# Designing a nanobody against ribosomal protein uS17

A surface that mixes charged groups with greasy patches poses a chemical problem: a binder must cover the hydrophobic parts without stranding polar groups away from water. This site on bacterial small ribosomal subunit protein uS17 is such a surface, made largely of strands bearing lysine, arginine, aliphatic and aromatic side chains. All structures and outcomes here are computed, and none has been tested by experiment.

Target sequence: MTDKIRTVQGRVISDKMDKSFTIAIERKVKHPLLGKFIRRTTKLHVHDENNEARLGDWVEIKECRPVSKTKSWTLVRVVEKATIA

Starting nanobody: QVQLQESGGGLVQPGGSLRLSCAASGSTDGIITMGWYRQAPGKQREQVATINTVGYTEYADSVKGRFTISRDNAKNTVYLQMNSLKPEDTAVYYCNAIWTSGDDDFWRSWGQGTQVTVSS

The two are predicted to dock like this:
Amino acid sequence: MTDKIRTVQGRVISDKMDKSFTIAIERKVKHPLLGKFIRRTTKLHVHDENNEARLGDWVEIKECRPVSKTKSWTLVRVVEKATIA
Amino acid sequence: QVQLQESGGGLVQPGGSLRLSCAASGSTDGIITMGWYRQAPGKQREQVATINTVGYTEYADSVKGRFTISRDNAKNTVYLQMNSLKPEDTAVYYCNAIWTSGDDDFWRSWGQGTQVTVSS
Repeated sequence: MTDKIRTVQGRVISDKMDKSFTIAIERKVKHPLLGKFIRRTTKLHVHDENNEARLGDWVEIKECRPVSKTKSWTLVRVVEKATIA
Repeated sequence: QVQLQESGGGLVQPGGSLRLSCAASGSTDGIITMGWYRQAPGKQREQVATINTVGYTEYADSVKGRFTISRDNAKNTVYLQMNSLKPEDTAVYYCNAIWTSGDDDFWRSWGQGTQVTVSS
């Protein structure tokens, strides 16, 4: 049973822009030669109308244009706030 | 393209413990999050616990303090340690994985489920 989903979580890695931020979604991939896991990262640009997310936060985002060729993402909620850096 | 196989379910008395396992196979390179959901008869499937690739966890309020999710990245396996089990925990427990093939589409795959029954 496999379904396409439009909501994902990731860590905020940039919050320099007004009403938007960038998240990283990390996965671990086995290195074909070394046999150990390495990180791969997908970066997404996310609209944040109320500037709720901060650098380092763990957030949930959703796809907001299901018929568009270019996918857009918007903030659903802050799942866990970052520890004060 | 991600297949999930649960194990570890069974019958246990109230107050007892069980450990569920879920092994992922297939195109596991894209797995972002794995977790456990459960469904009791006549109820909607509910989230129990999730863990992502960097170790962040999220638990349902009803299981906080009793259940612990962990994972072994080398084996693409997650575990759910269930302690202090109650009759209300009786359900079919489903493993799930969120994954991508790198094309900005995200997918959720489900296992077949394993029955947990907590009964005197």

Numbering runs sequentially along each chain, without an antibody scheme. Replacements are always in the binder, and target residues are marked as such. Each variant is made from, and compared with, the current lead, initially the starting nanobody.

1. What does D29W/F106V do? Prediction: affinity falls steeply. In the lead, Asp29 of CDR1 rests on target Val29, while Phe106 of CDR3 nestles among target Ile5, Val8, Ile25, Leu44 and Trp73. The variant has no reliable pose. Valine may be too small for that hydrophobic pocket, though the bulky tryptophan could also contribute.

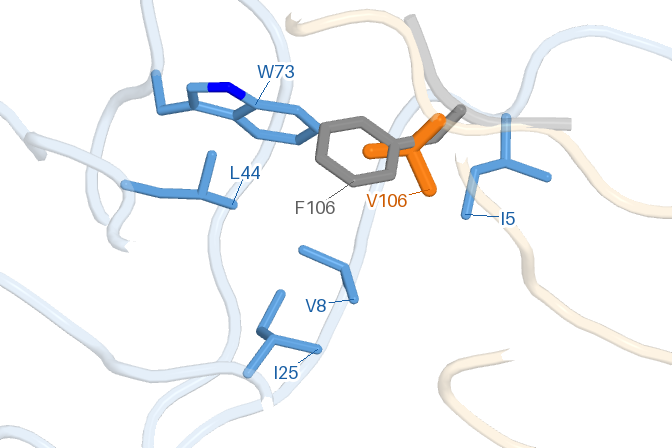
F106V beside target Ile5, Val8, Ile25, Leu44 and Trp73, with the old side chain gray, the new one orange and target residues blue. The close-ups each come from a single predicted structure, whose polar contacts are dashed; the discussion ignores those that don't recur across predictions.

2. How does I32H/F106N fare? Prediction: the pair is strongly deleterious. Ile32 of CDR1 lies against target Ile25, which also borders Phe106. Both replacements bring polar groups to this greasy patch, plausibly explaining why no convincing pose emerges.

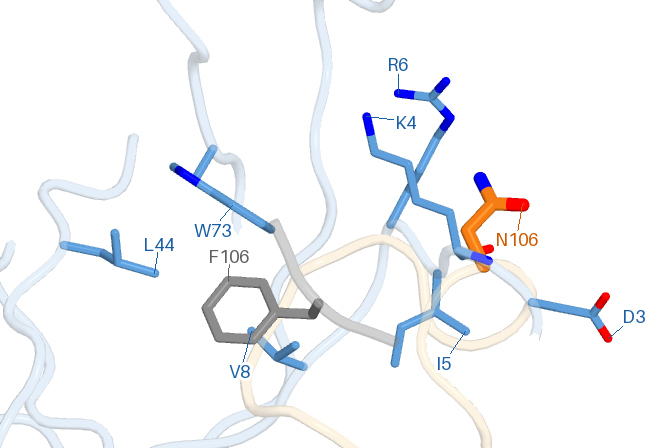
F106N, overlaid on the earlier design's pose, near target Ile5, Val8, Leu44 and Trp73.

3. What follows from T28Q/R108N? Prediction: affinity falls. Thr28 of CDR1 has no stable contact, and Arg108 of CDR3 pairs backbone to backbone with target Asp3. Asparagine could in principle keep that bond, so the contacts do not explain why the pose becomes uncertain.

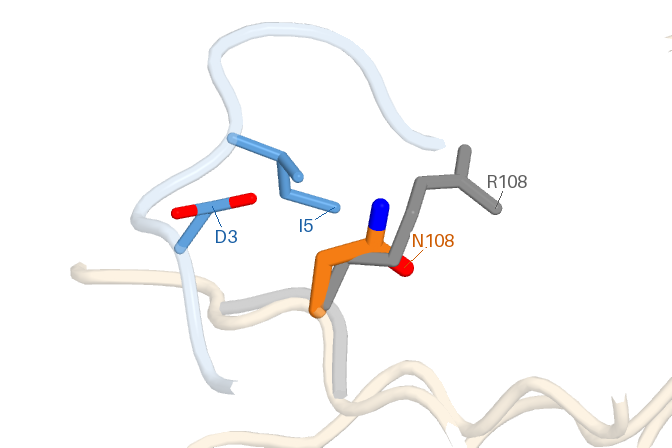
R108N near target Asp3 and Ile5.

4. What happens with T100I/D104S in CDR3? Prediction: affinity rises, and this becomes the current lead. Thr100 only grazes target Arg27, whereas Ile100 packs against target Arg27 and Thr42, probably exploiting their nonpolar carbons. Ser104 retains the backbone hydrogen bond to target Lys71. Binder Asp29 gains a backbone bond to target Arg27, while binder Asp105 loses its packing on target Lys4.

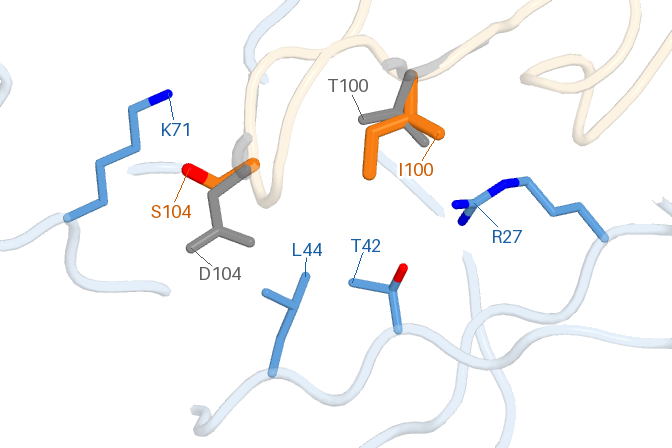
T100I/D104S with target Arg27, Thr42, Leu44 and Lys71.

5. Does D29A/I100V matter? Prediction: the pair is neutral, and the lead stays. Ala29 preserves the backbone bond to target Arg27 and the contact with target Val29, suggesting that the carboxylate is dispensable. The shorter Val100 still meets target Arg27 but no longer reaches target Thr42.

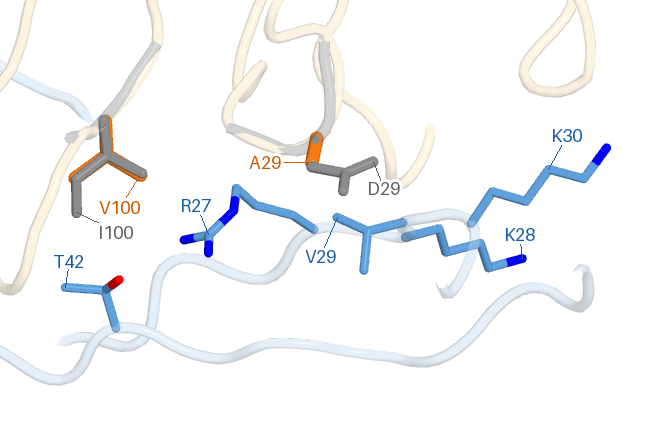
D29A/I100V with target Arg27, Val29 and Thr42.

6. How does S104Q/W107E compare? Prediction: affinity drops. Gln104 trades the backbone bond to target Lys71 for packing on target Leu44 and a hydrogen bond to target Trp73. Trp107 covers target Thr2, Asp3 and Lys4; glutamate loses the lysine contact and brings negative charge near the aspartate, a possible penalty. Binder Ile100 also loses touch with target Thr42.

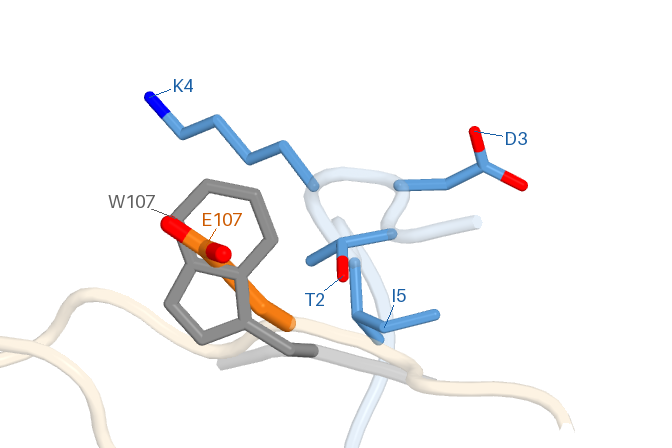
W107E beside target Thr2, Asp3, Lys4 and Ile5.

7. What is the effect of D29N/Y56T? Prediction: affinity is essentially unchanged, so the lead stands. Asn29 makes the same contacts as aspartate. In CDR2, Thr56 gives up the tyrosine's packing on target Trp58, and binder Ser104 loses its bond to target Lys71. Neither contact appears essential in this setting.

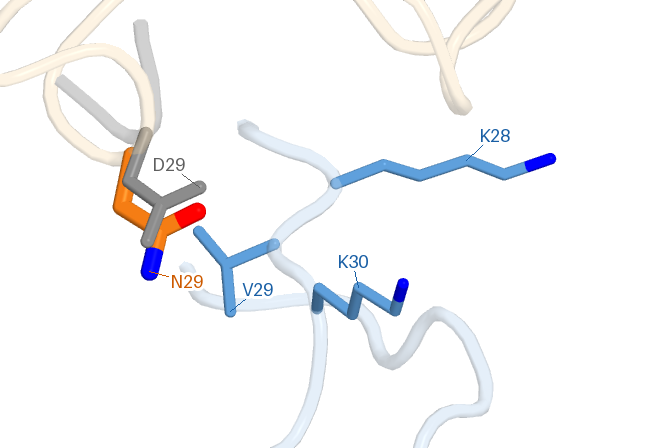
D29N near target Lys28, Val29 and Lys30.

8. What comes of D105R/F106Y? Prediction: affinity falls sharply. Asp105 forms salt bridges with target Lys4 and Lys71; arginine forfeits these and puts like charges together, merely packing on target Lys4. Tyr106 keeps the backbone bond to target Ile5 but loses target Leu44. Binder Ile100 and Ser104 lose contacts too, so the cost cannot be assigned to either replacement.

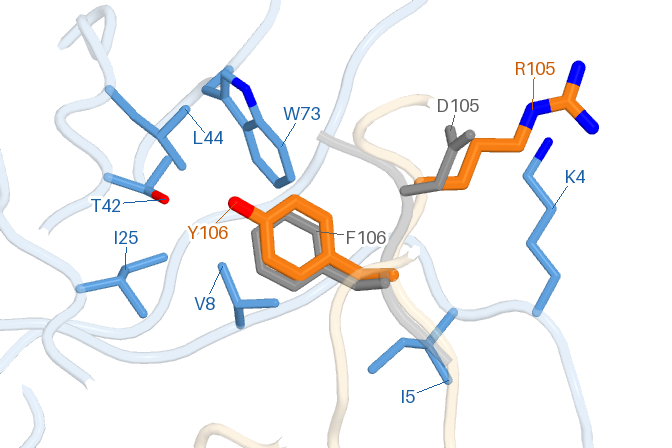
D105R/F106Y with target Lys4, Ile5, Ile25, Leu44 and Trp73.

9. What about G30A/D103Y? Prediction: the pair is beneficial and is carried forward. In CDR1, alanine, like glycine, only brushes target Arg27. In CDR3, Asp103 scarcely meets target Thr42, whereas Tyr103 hydrogen-bonds to the backbone of target Lys43, which may contribute. Binder Asp105 regains packing on target Lys4, while binder Thr53 loses its bond to the backbone of target Glu26.

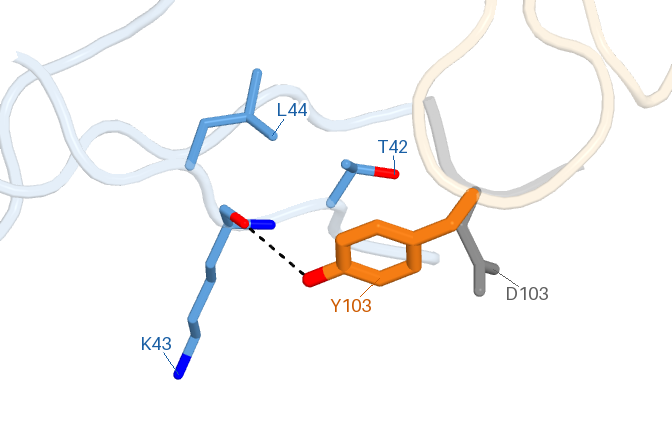
D103Y beside target Thr42, Lys43 and Leu44.

10. Where does V54I/F106Y leave the design? Prediction: affinity falls a long way. Position 54 of CDR2 only skims the target with either side chain. Tyr106 again loses target Leu44, hinting that its hydroxyl fits the nonpolar pocket poorly. Binder Thr53 recovers its bond to target Glu26, evidently without compensating.

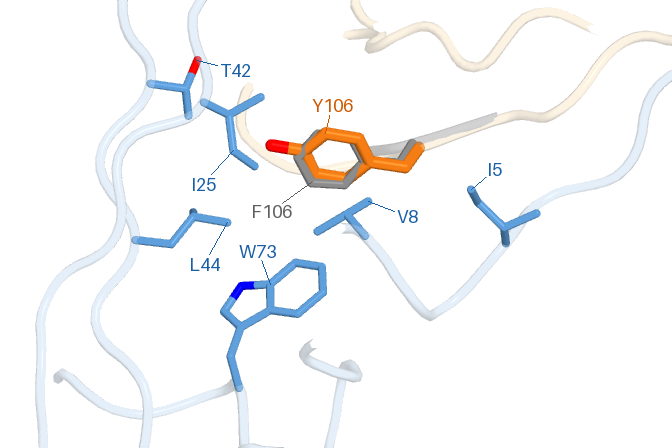
F106Y among target Ile5, Val8, Ile25, Leu44 and Trp73.

11. How does Y56F/E58Q in CDR2 perform? Prediction: affinity rises, giving a new lead. Phe56 surrenders the tyrosine's hydrogen bond to target Glu80 but packs across target Trp58, Val79 and Glu80. Glu58 by now hardly touches the target, whereas Gln58 hydrogen-bonds to target Gln9 and packs on target Val79. Shedding a hydroxyl and a charge may allow a closer fit to this partly hydrophobic surface.

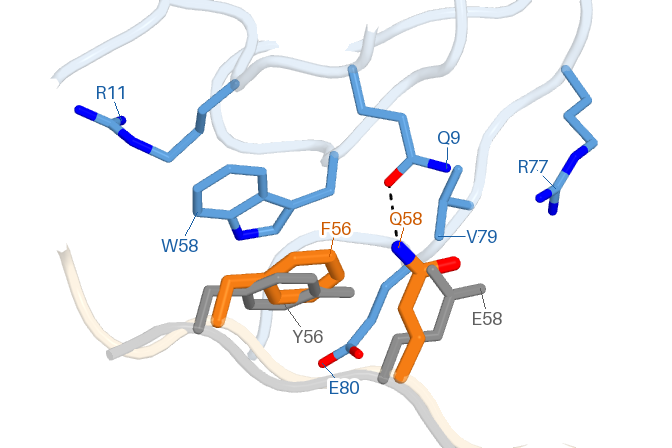
Y56F/E58Q with target Gln9, Trp58, Val79 and Glu80.

12. What does I100M/S104D change? Prediction: the net effect is neutral, and the lead is retained. Met100 packs on target Arg27 and Thr42 as isoleucine does. Asp104 adds packing and a salt bridge to target Lys71, but binder Asp29 and Thr53 lose hydrogen bonds to target Arg27 and Lys28, respectively. These changes may cancel.

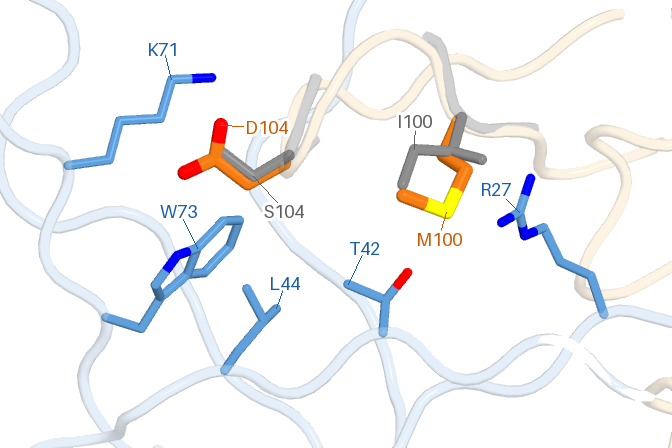
I100M/S104D with target Arg27, Thr42 and Lys71.

13. What results from I32L/F106Y? Prediction: the combination is highly deleterious. Leu32 preserves isoleucine's packing on target Ile25 and Arg27, while Tyr106 once more loses target Leu44. The same loss alongside different partner replacements implicates the tyrosine, although it is never tested alone.

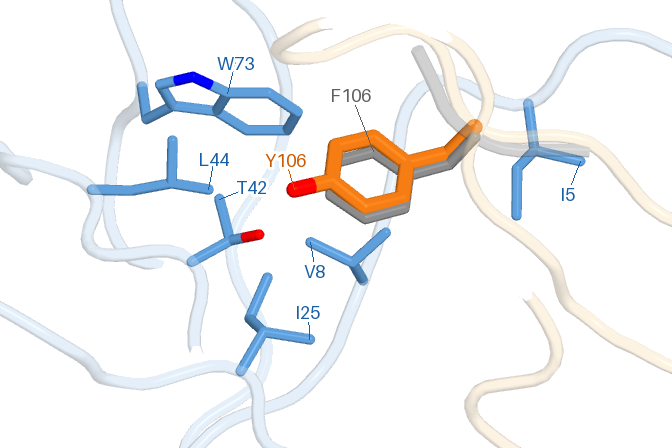
F106Y with target Ile5, Ile25, Thr42, Leu44 and Trp73.

14. How does F56Q/F106I turn out? Prediction: affinity plunges. The variant removes the rings that sit on target Trp58 and in the pocket by target Trp73, and no trustworthy pose remains. Isoleucine is hydrophobic, so shape may matter at position 106, but the polar Gln56 could share responsibility.

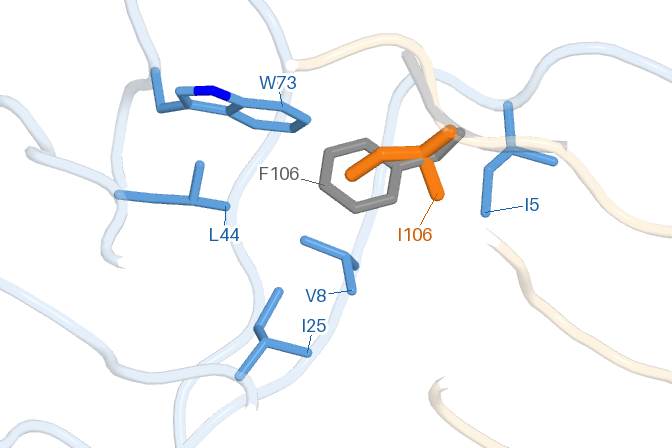
F106I among target Ile5, Val8, Ile25, Leu44 and Trp73.

15. What does V54W/F56L bring? Prediction: affinity falls. Val54 rests on target Lys28, whereas Trp54 packs on target Arg11, Glu26 and Trp58. Leu56 keeps target Trp58 but loses target Val79 and Glu80; binder Gln58 also loses target Val79, and binder Ile32 loses target Arg27. The added bulk apparently does not repay these losses.

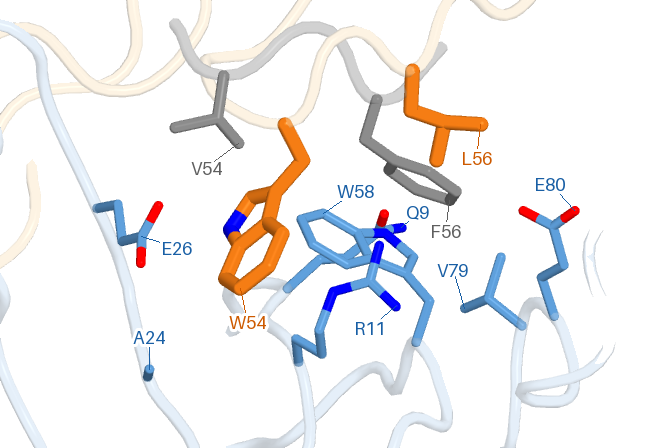
V54W/F56L with target Arg11, Glu26, Trp58, Val79 and Glu80.

16. What is the outcome of T57S/F106G? Prediction: affinity drops drastically, with no dependable pose. Thr57 of CDR2 makes no lasting target contact, so the likelier cause is Gly106, which leaves no side chain to fill the pocket and may loosen the loop.

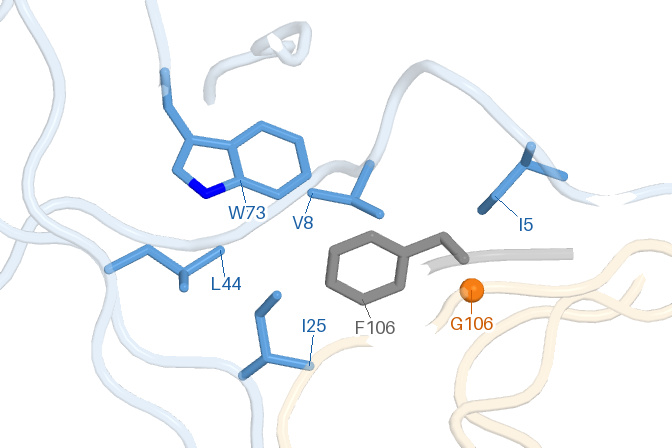
F106G with target Ile5, Val8, Ile25, Leu44 and Trp73.

17. How does D105N/F106S behave? Prediction: the pair is severely deleterious. Asparagine lacks the charge that pairs with target Lys4 and Lys71, and serine is small and polar where a ring previously packs. Either change could explain the absence of a credible pose.

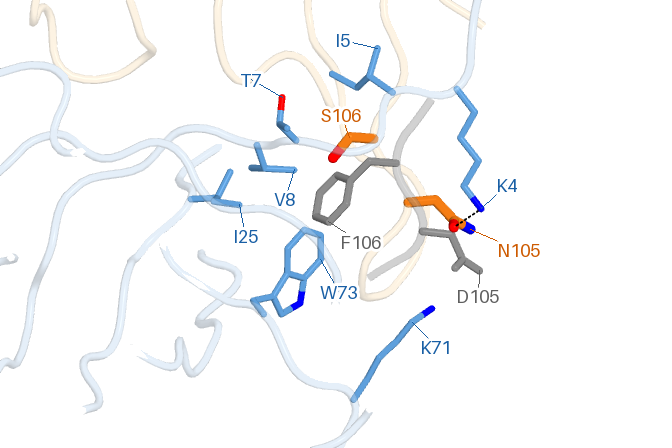
D105N/F106S with target Lys4, Ile5, Ile25, Lys71 and Trp73.

The best design is the lead from variant 11, combining T100I/D104S, G30A/D103Y and Y56F/E58Q. Its predicted affinity is far above that of the start, and its modelled interface is moderately confident. The Tyr103 hydrogen bond is not a steady feature of this final model.

Final sequence: QVQLQESGGGLVQPGGSLRLSCAASGSTDAIITMGWYRQAPGKQREQVATINTVGFTQYADSVKGRFTISRDNAKNTVYLQMNSLKPEDTAVYYCNAIWISGYSDFWRSWGQGTQVTVSS

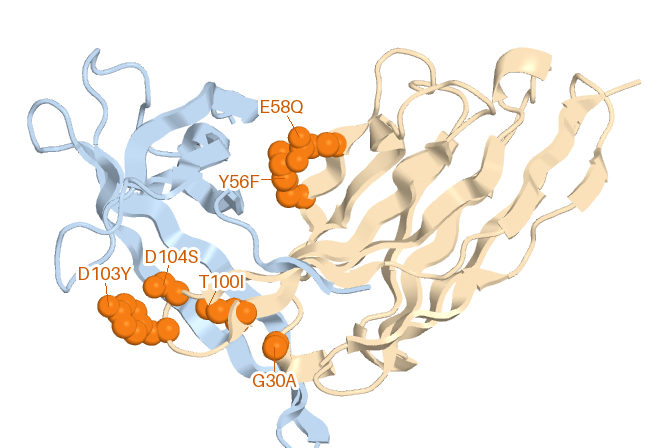
The final complex, with the target pale blue, the binder pale orange and side chains that differ from the start as orange spheres.

What does this target want from a binder? The predictions favor, above all, Phe106 in the pocket formed by target Ile5, Val8, Ile25, Leu44 and Trp73. Every variant replacing it fares far worse, though each carries another replacement too. Around it, they favor acidic Asp105 between target Lys4 and Lys71, aromatic Trp107 over the target's N-terminal stretch, and backbone pairing of binder residues 106, 108 and 110 with target Ile5, Asp3 and Met1.

Further out, the models favor hydrophobic side chains at binder positions 32 and 100 near target Arg27, and Phe56 with neutral Gln58 by target Trp58, Val79 and Gln9. Binder position 29 tolerates aspartate, alanine or asparagine, and position 104 serine or aspartate. The predictions argue against smaller, aliphatic or hydroxyl-bearing replacements for Phe106, losing the negative charge at 105, placing an acid at 107, and combining a bulky residue at 54 with a smaller one at 56.